A binder for this bacterial sulfotransferase family protein has to solve a problem of mixed chemistry. The site is a largely helical stretch near the end of the chain, where methionine, leucine and valine lie among polar and positively charged side chains. Covering the nonpolar groups is favorable, but stripping water from their polar neighbors has a cost.

The target sequence is MRLIVVGCEYSGVTTLIDGLYAWGNDREIHYHLDDHFTIPDAYHLGAEEQKGMLGMLPAIKERFQRFQLVYHIRLLHKFDHILMGGFHIEEMVYGPRYYYPGINIHIREYEPDMPKNVILTHLYARPEVIRSRMKAHPHPFPLVPSEEVSEILQRFEEEVAQSWIHRKFAIDTSDLTPSQLLDTFLEQSVPYLNTRDMLTRMHSM

The starting design, a 71-residue minibinder, is GGISYSEFLLTLAILPAFVKDVAENDDAEDDVVEELLDAFDEKLTAYSPEAGRRFRRFRRRFERWRRRRKQ

The binder meets the site mainly through its first two helices. Each candidate carries one substitution and is compared with the current lead, initially the starting design. All structures and effects come from computational prediction, and none has been confirmed by experiment.

## Candidate 1: L36->Y

Binder L36, in the second helix, rests against target T195, M198 and L199. The predicted effect of L36->Y on binding is strongly negative. The variant cannot be placed reliably on the target, so its contacts are unknown. A rigid ring with a polar hydroxyl probably fits poorly in the space leucine occupies.

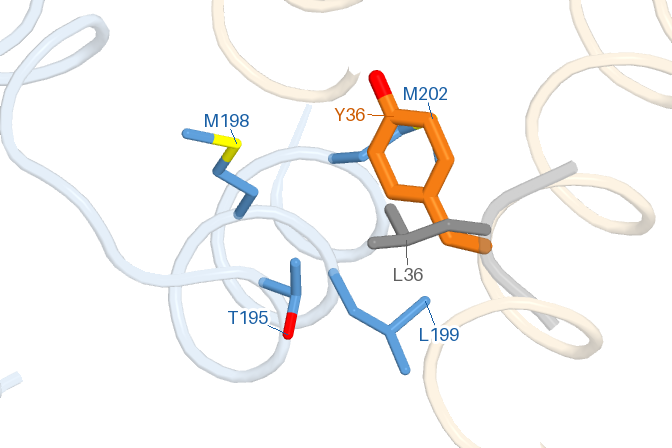
L36->Y beside target T195, M198, L199 and M202, with the old side chain in gray, the new one in orange and target residues in blue. Throughout, dashed lines are the polar contacts of just the one model drawn; the text goes by what most predictions agree on, which may be fewer bonds.

## Candidate 2: I14->V

In the binder's first helix, I14 touches target V190, M198 and M202. On balance, I14->V leaves predicted binding unaffected, and the current lead stands. Valine keeps the same partners, suggesting that a branched nonpolar side chain can lose a carbon here and still cover the patch.

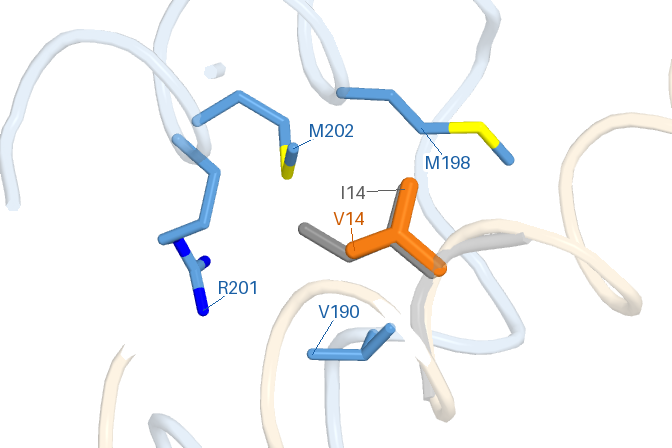
I14->V with target V190, M198, R201 and M202.

## Candidate 3: D21->L

Binder D21, in the first helix, forms a salt bridge with target R167, contacts N194 and hydrogen-bonds to the backbone of T195. D21->L gives a much worse binder in the prediction. Leucine lies against N194 and T195 but can make neither polar bond, and binder F18 loses touch with T195. Binder A39 and K43 gain contacts with target M202 and M205, which apparently cannot offset the missing carboxylate.

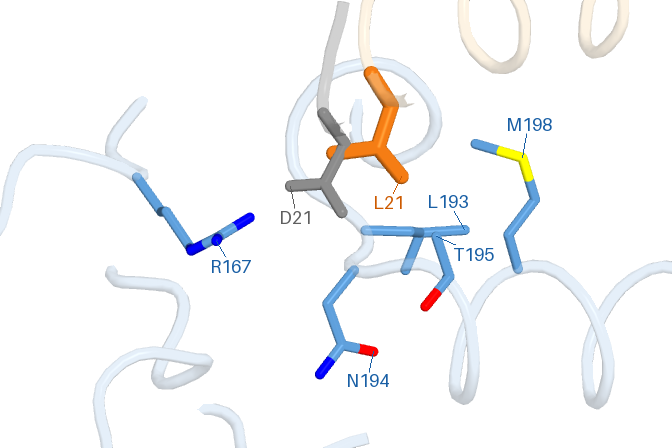
D21->L among target R167, N194, T195 and M198.

## Candidate 4: A17->M

The methyl group of binder A17, in the first helix, meets target V190 and P191. The model indicates that A17->M weakens the interface. Methionine retains only P191, and binder I14 also parts from V190, although D21 gains a hydrogen bond to T195. The substitution may disturb the local fit, and it is discarded.

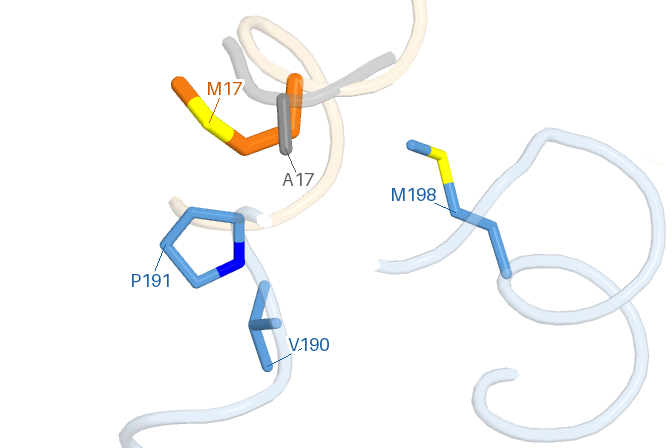
A17->M near target V190, P191 and M198.

## Candidate 5: K43->E

Binder K43, in the second helix, leans on M205, the last residue of the target chain. Against the target, K43->E is expected to make a far worse binder. No trustworthy bound arrangement emerges. The new acid might be repelled by the chain's terminal carboxylate, but this is conjecture.

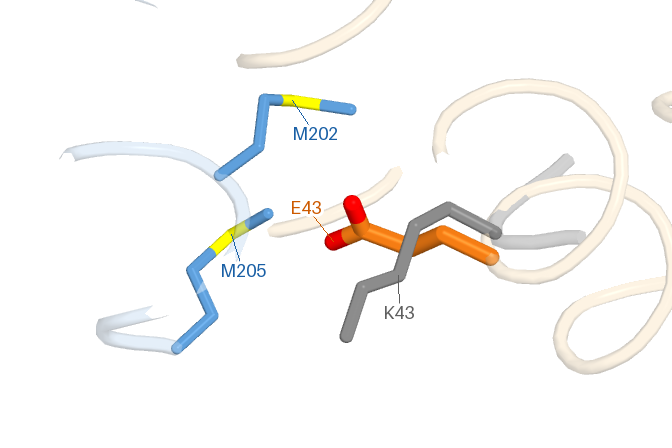
K43->E, laid onto the earlier design's pose, with target M202 and M205.

## Candidate 6: D27->E

D27, in the loop between the binder's first two helices, only grazes target K116. The likely effect of D27->E is that binding gets neither stronger nor weaker. The longer acid reaches K116 and forms a salt bridge, while binder I14 picks up target R201. An ion pair at the rim probably earns little because water already solvates both charges well. The substitution is not retained.

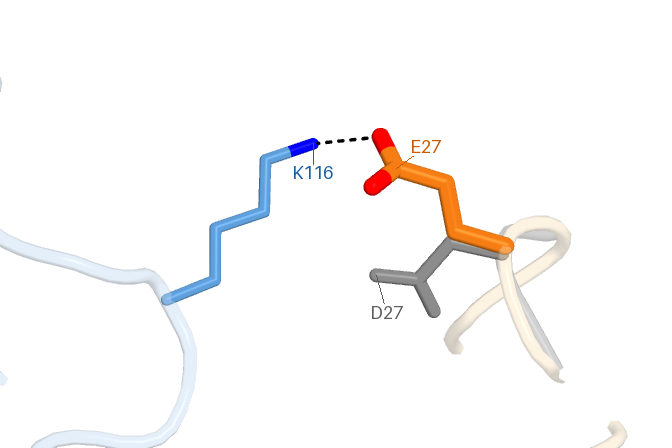
D27->E and target K116.

## Candidate 7: A39->L

Binder A39, in the second helix, makes only marginal contact with target M202. The computed effect of A39->L on binding is positive, and this candidate becomes the current lead. Leucine settles against M202 and H203, apparently covering surface that alanine is too short to reach. Binder E35 also gains a hydrogen bond to H203, and I14 a contact with R201, so the benefit may extend beyond the new side chain.

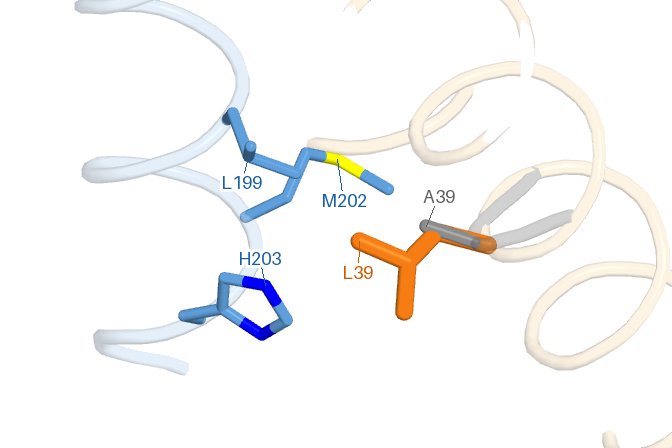
A39->L alongside target L199, M202 and H203.

## Candidate 8: D41->E

Binder D41 lies in the second helix and has no persistent partner on the target. The net result of D41->E is no change in predicted binding, so it is set aside. Glutamate also stays clear of the target, while binder A17 trades V190 for P191. A neutral result is plausible when charge is conserved away from the interface.

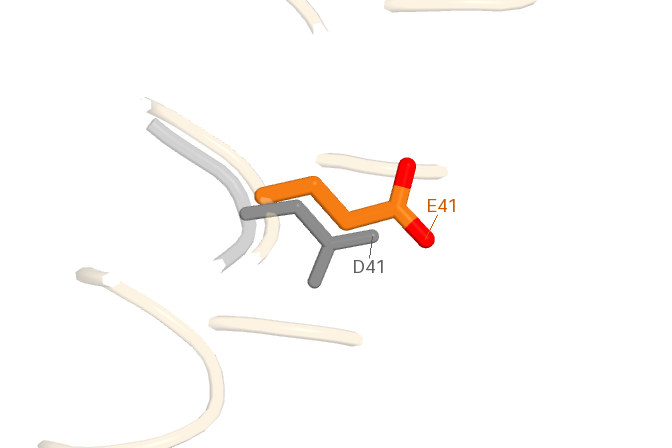
D41->E, with no target residue close enough to be drawn.

## Candidate 9: F40->I

The ring of binder F40, in the second helix, sits against target M202. F40->I yields no appreciable change in modelled binding, and phenylalanine stays. Isoleucine preserves the M202 contact, which suggests that aromaticity is dispensable here. Elsewhere, binder A17 gains P191 and D21 gains a hydrogen bond to T195, while I14 loses R201 and L36 loses T195.

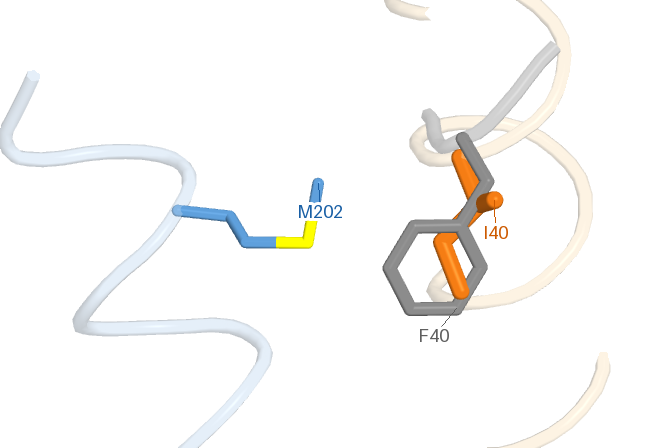
F40->I next to target M202.

## Candidate 10: A28->N

A28, in the binder's loop, just brushes target T195. According to the model, A28->N leaves the interface about as strong as before. Asparagine makes fuller contact with T195 but adds no hydrogen bond to the target, so its amide probably offers little advantage. The current lead is unchanged.

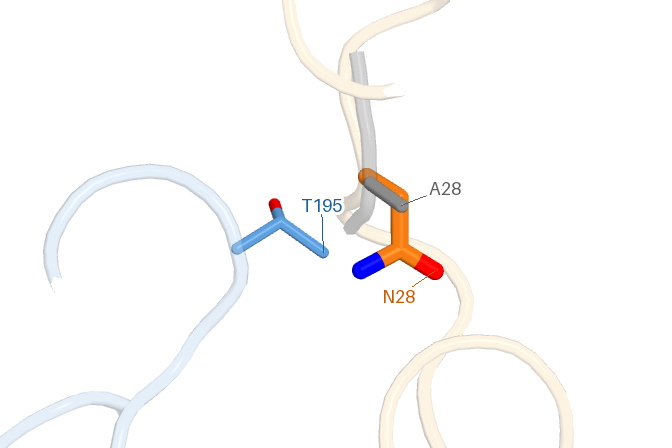
A28->N and target T195.

## Candidate 11: K43->E

Binder K43 still contacts target M205 in the current lead, which now carries L39. In this background, K43->E makes for a worse predicted binder. Glutamate gives up M205 and only skims M202. The penalty is smaller than before, perhaps because L39 helps hold the second helix in place, but the acid is disfavored in both settings.

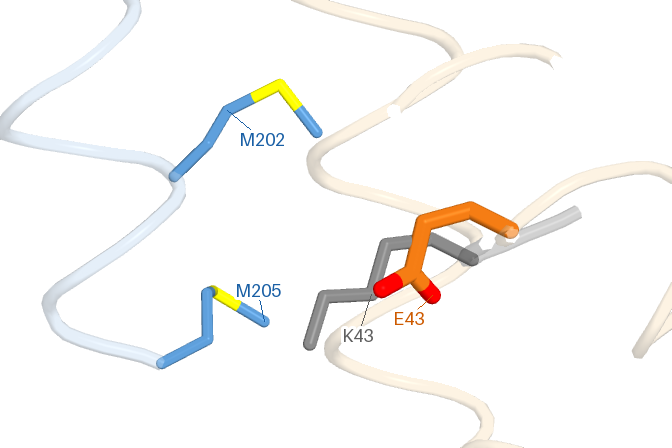
K43->E near target M202 and M205.

## Candidate 12: F18->V

Binder F18, in the first helix, spans target T195 and M198. The expected effect of F18->V is that binding gets much weaker. Valine keeps only M198, and the surrounding contacts shift: binder A17 moves from V190 to P191 and M198, L36 gains M202, E7 loses M205 and I14 loses R201. The large ring probably fills space that sets how the binder sits on the target.

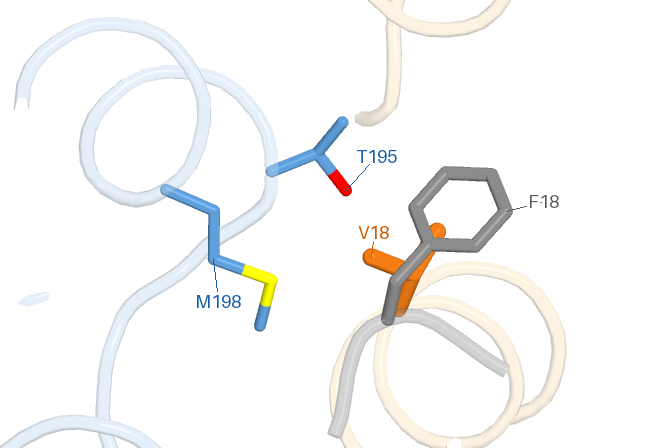
F18->V facing target T195 and M198.

## Candidate 13: D21->E

In the current lead, binder D21 retains its salt bridge to target R167, its contact with N194 and its hydrogen bond to the T195 backbone. The effect of D21->E on predicted binding is positive, and the substitution joins L39 in the current lead. Glutamate keeps R167 and N194, relinquishes the backbone bond and reaches M198. Its extra methylene seems to add nonpolar contact while preserving the charge pairing that leucine could not provide.

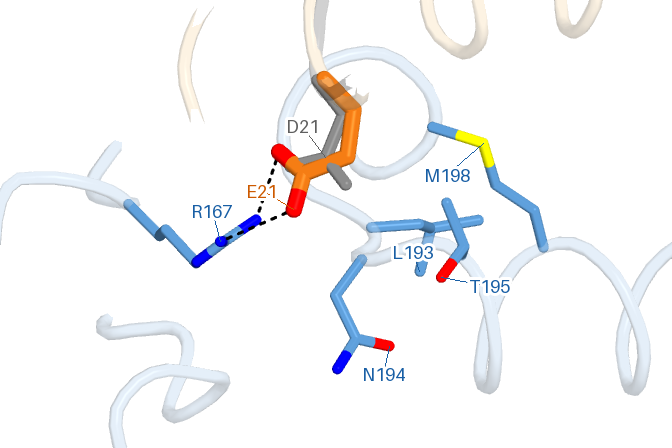
D21->E with target R167, N194, T195 and M198.

## Candidate 14: E21->R

Binder E21 now pairs with target R167 and lies along N194 and M198. Overall, E21->R means poorer predicted binding, so glutamate remains. Arginine keeps M198 and hydrogen-bonds to the backbone of P191 and L193, but brings a positive charge close to R167. In the binder's loop, D26 takes up a salt bridge with R167 and D27 forms a backbone hydrogen bond with T195, without rescuing the result. Taken together, the variants at position 21 point to a preference for negative charge.

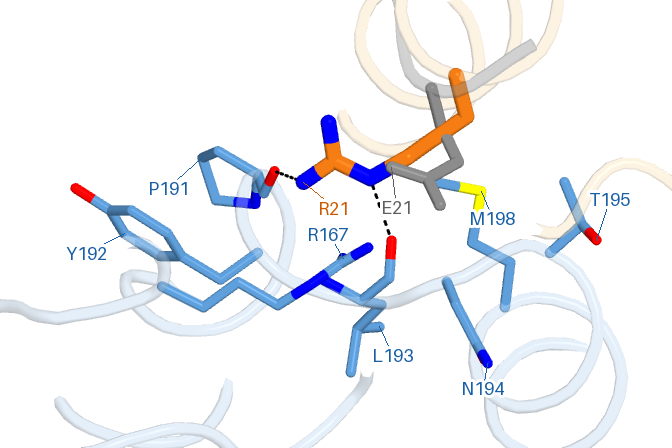
E21->R among target R167, P191, L193 and M198.

## Candidate 15: P16->R

P16 sits within the binder's first helix and makes no lasting contact with the target. P16->R produces a better binder in the model and is carried into the current lead. Arginine finds no lasting partner either, and binder E7 and K43 both lose target M205, so the contacts do not explain the gain. Proline lacks the backbone NH used in helical hydrogen bonding, and replacing it may steady the helix bearing I14, F18 and E21.

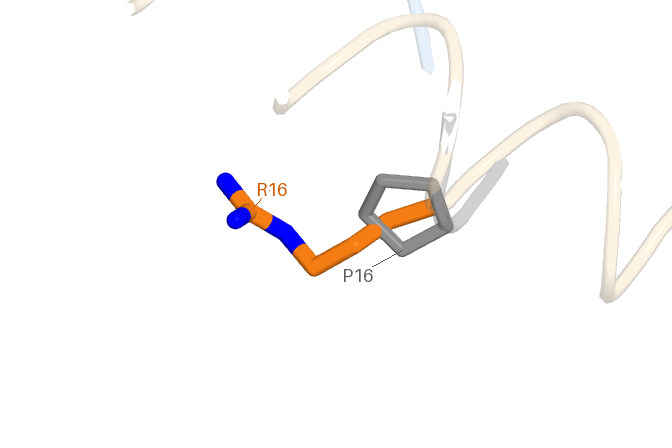
P16->R, with no target residue within drawing range.

## Candidate 16: A17->F

In the current lead, binder A17 touches only target V190. The model finds that A17->F leaves the strength of the interface essentially intact, and alanine is kept. Phenylalanine contacts P191 instead. Methionine also abandoned V190 but fared worse in an earlier background, so neither bulk nor that lost contact alone accounts for both results.

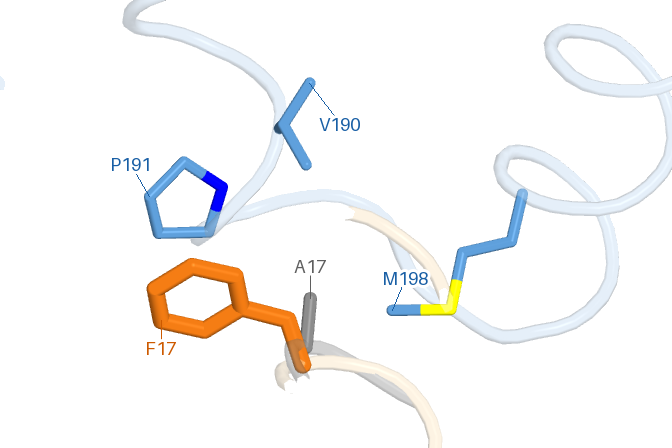
A17->F beside target V190, P191 and M198.

## Candidate 17: L36->G

Binder L36 continues to bridge target T195, M198 and L199. Against this surface, L36->G makes for a far worse binder by prediction, and it is rejected. Glycine keeps only a faint contact with L199, although binder A17, E21 and K43 gain contacts with M198, T195 and M202, respectively. Removing the side chain probably leaves a cavity and loosens the helix. Given the tyrosine result, this position appears to need a closely matched size and shape.

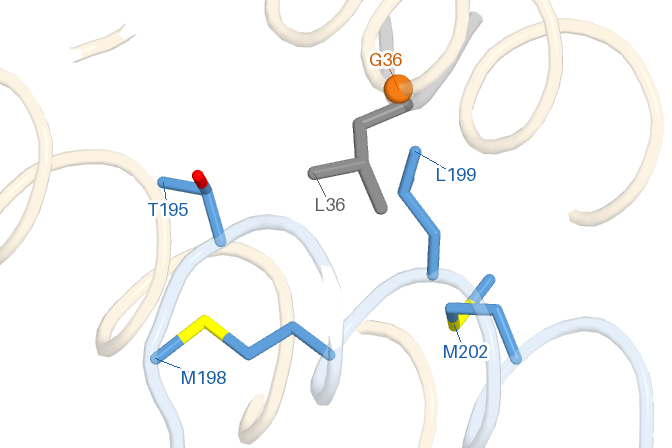
L36->G with target T195, M198, L199 and M202.

## What the target asks of a binder

The best design combines P16->R + D21->E + A39->L. It is predicted to bind far better than the starting design, with a confidently modelled interface.

Its sequence is GGISYSEFLLTLAILRAFVKEVAENDDAEDDVVEELLDLFDEKLTAYSPEAGRRFRRFRRRFERWRRRRKQ

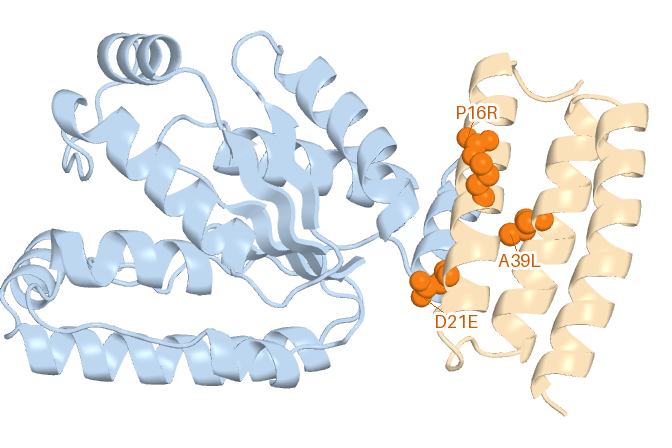
The final complex, with the target in pale blue, the binder in pale orange and the side chains that differ from the start as orange spheres.

The predictions favor a nonpolar core over target T195, M198, L199 and M202. Within it, binder position 18 prefers a large side chain such as phenylalanine, position 36 prefers leucine, and leucine at 39 extends coverage to H203. Positions 14 and 40 are more permissive, accepting valine and isoleucine respectively, and alanine suffices at 17. Binder L10 and V32 add nonpolar contacts, E29 pairs with target R196 and E35 bonds to H203, though none of these positions was varied.

Beside the core, the predictions favor an acid at binder position 21 facing target R167, with glutamate the best of those tried. They also favor arginine over proline at 16, possibly for the sake of the helix itself.

The substitutions to avoid, on this computed evidence, are tyrosine or glycine at 36, valine at 18, leucine or arginine at 21, glutamate at 43 and, in the background tested, methionine at 17. Added contacts from loop positions 27 and 28 bring no predicted benefit, so filling the nonpolar core and matching the charge of R167 appear to matter more than adding contacts at the rim.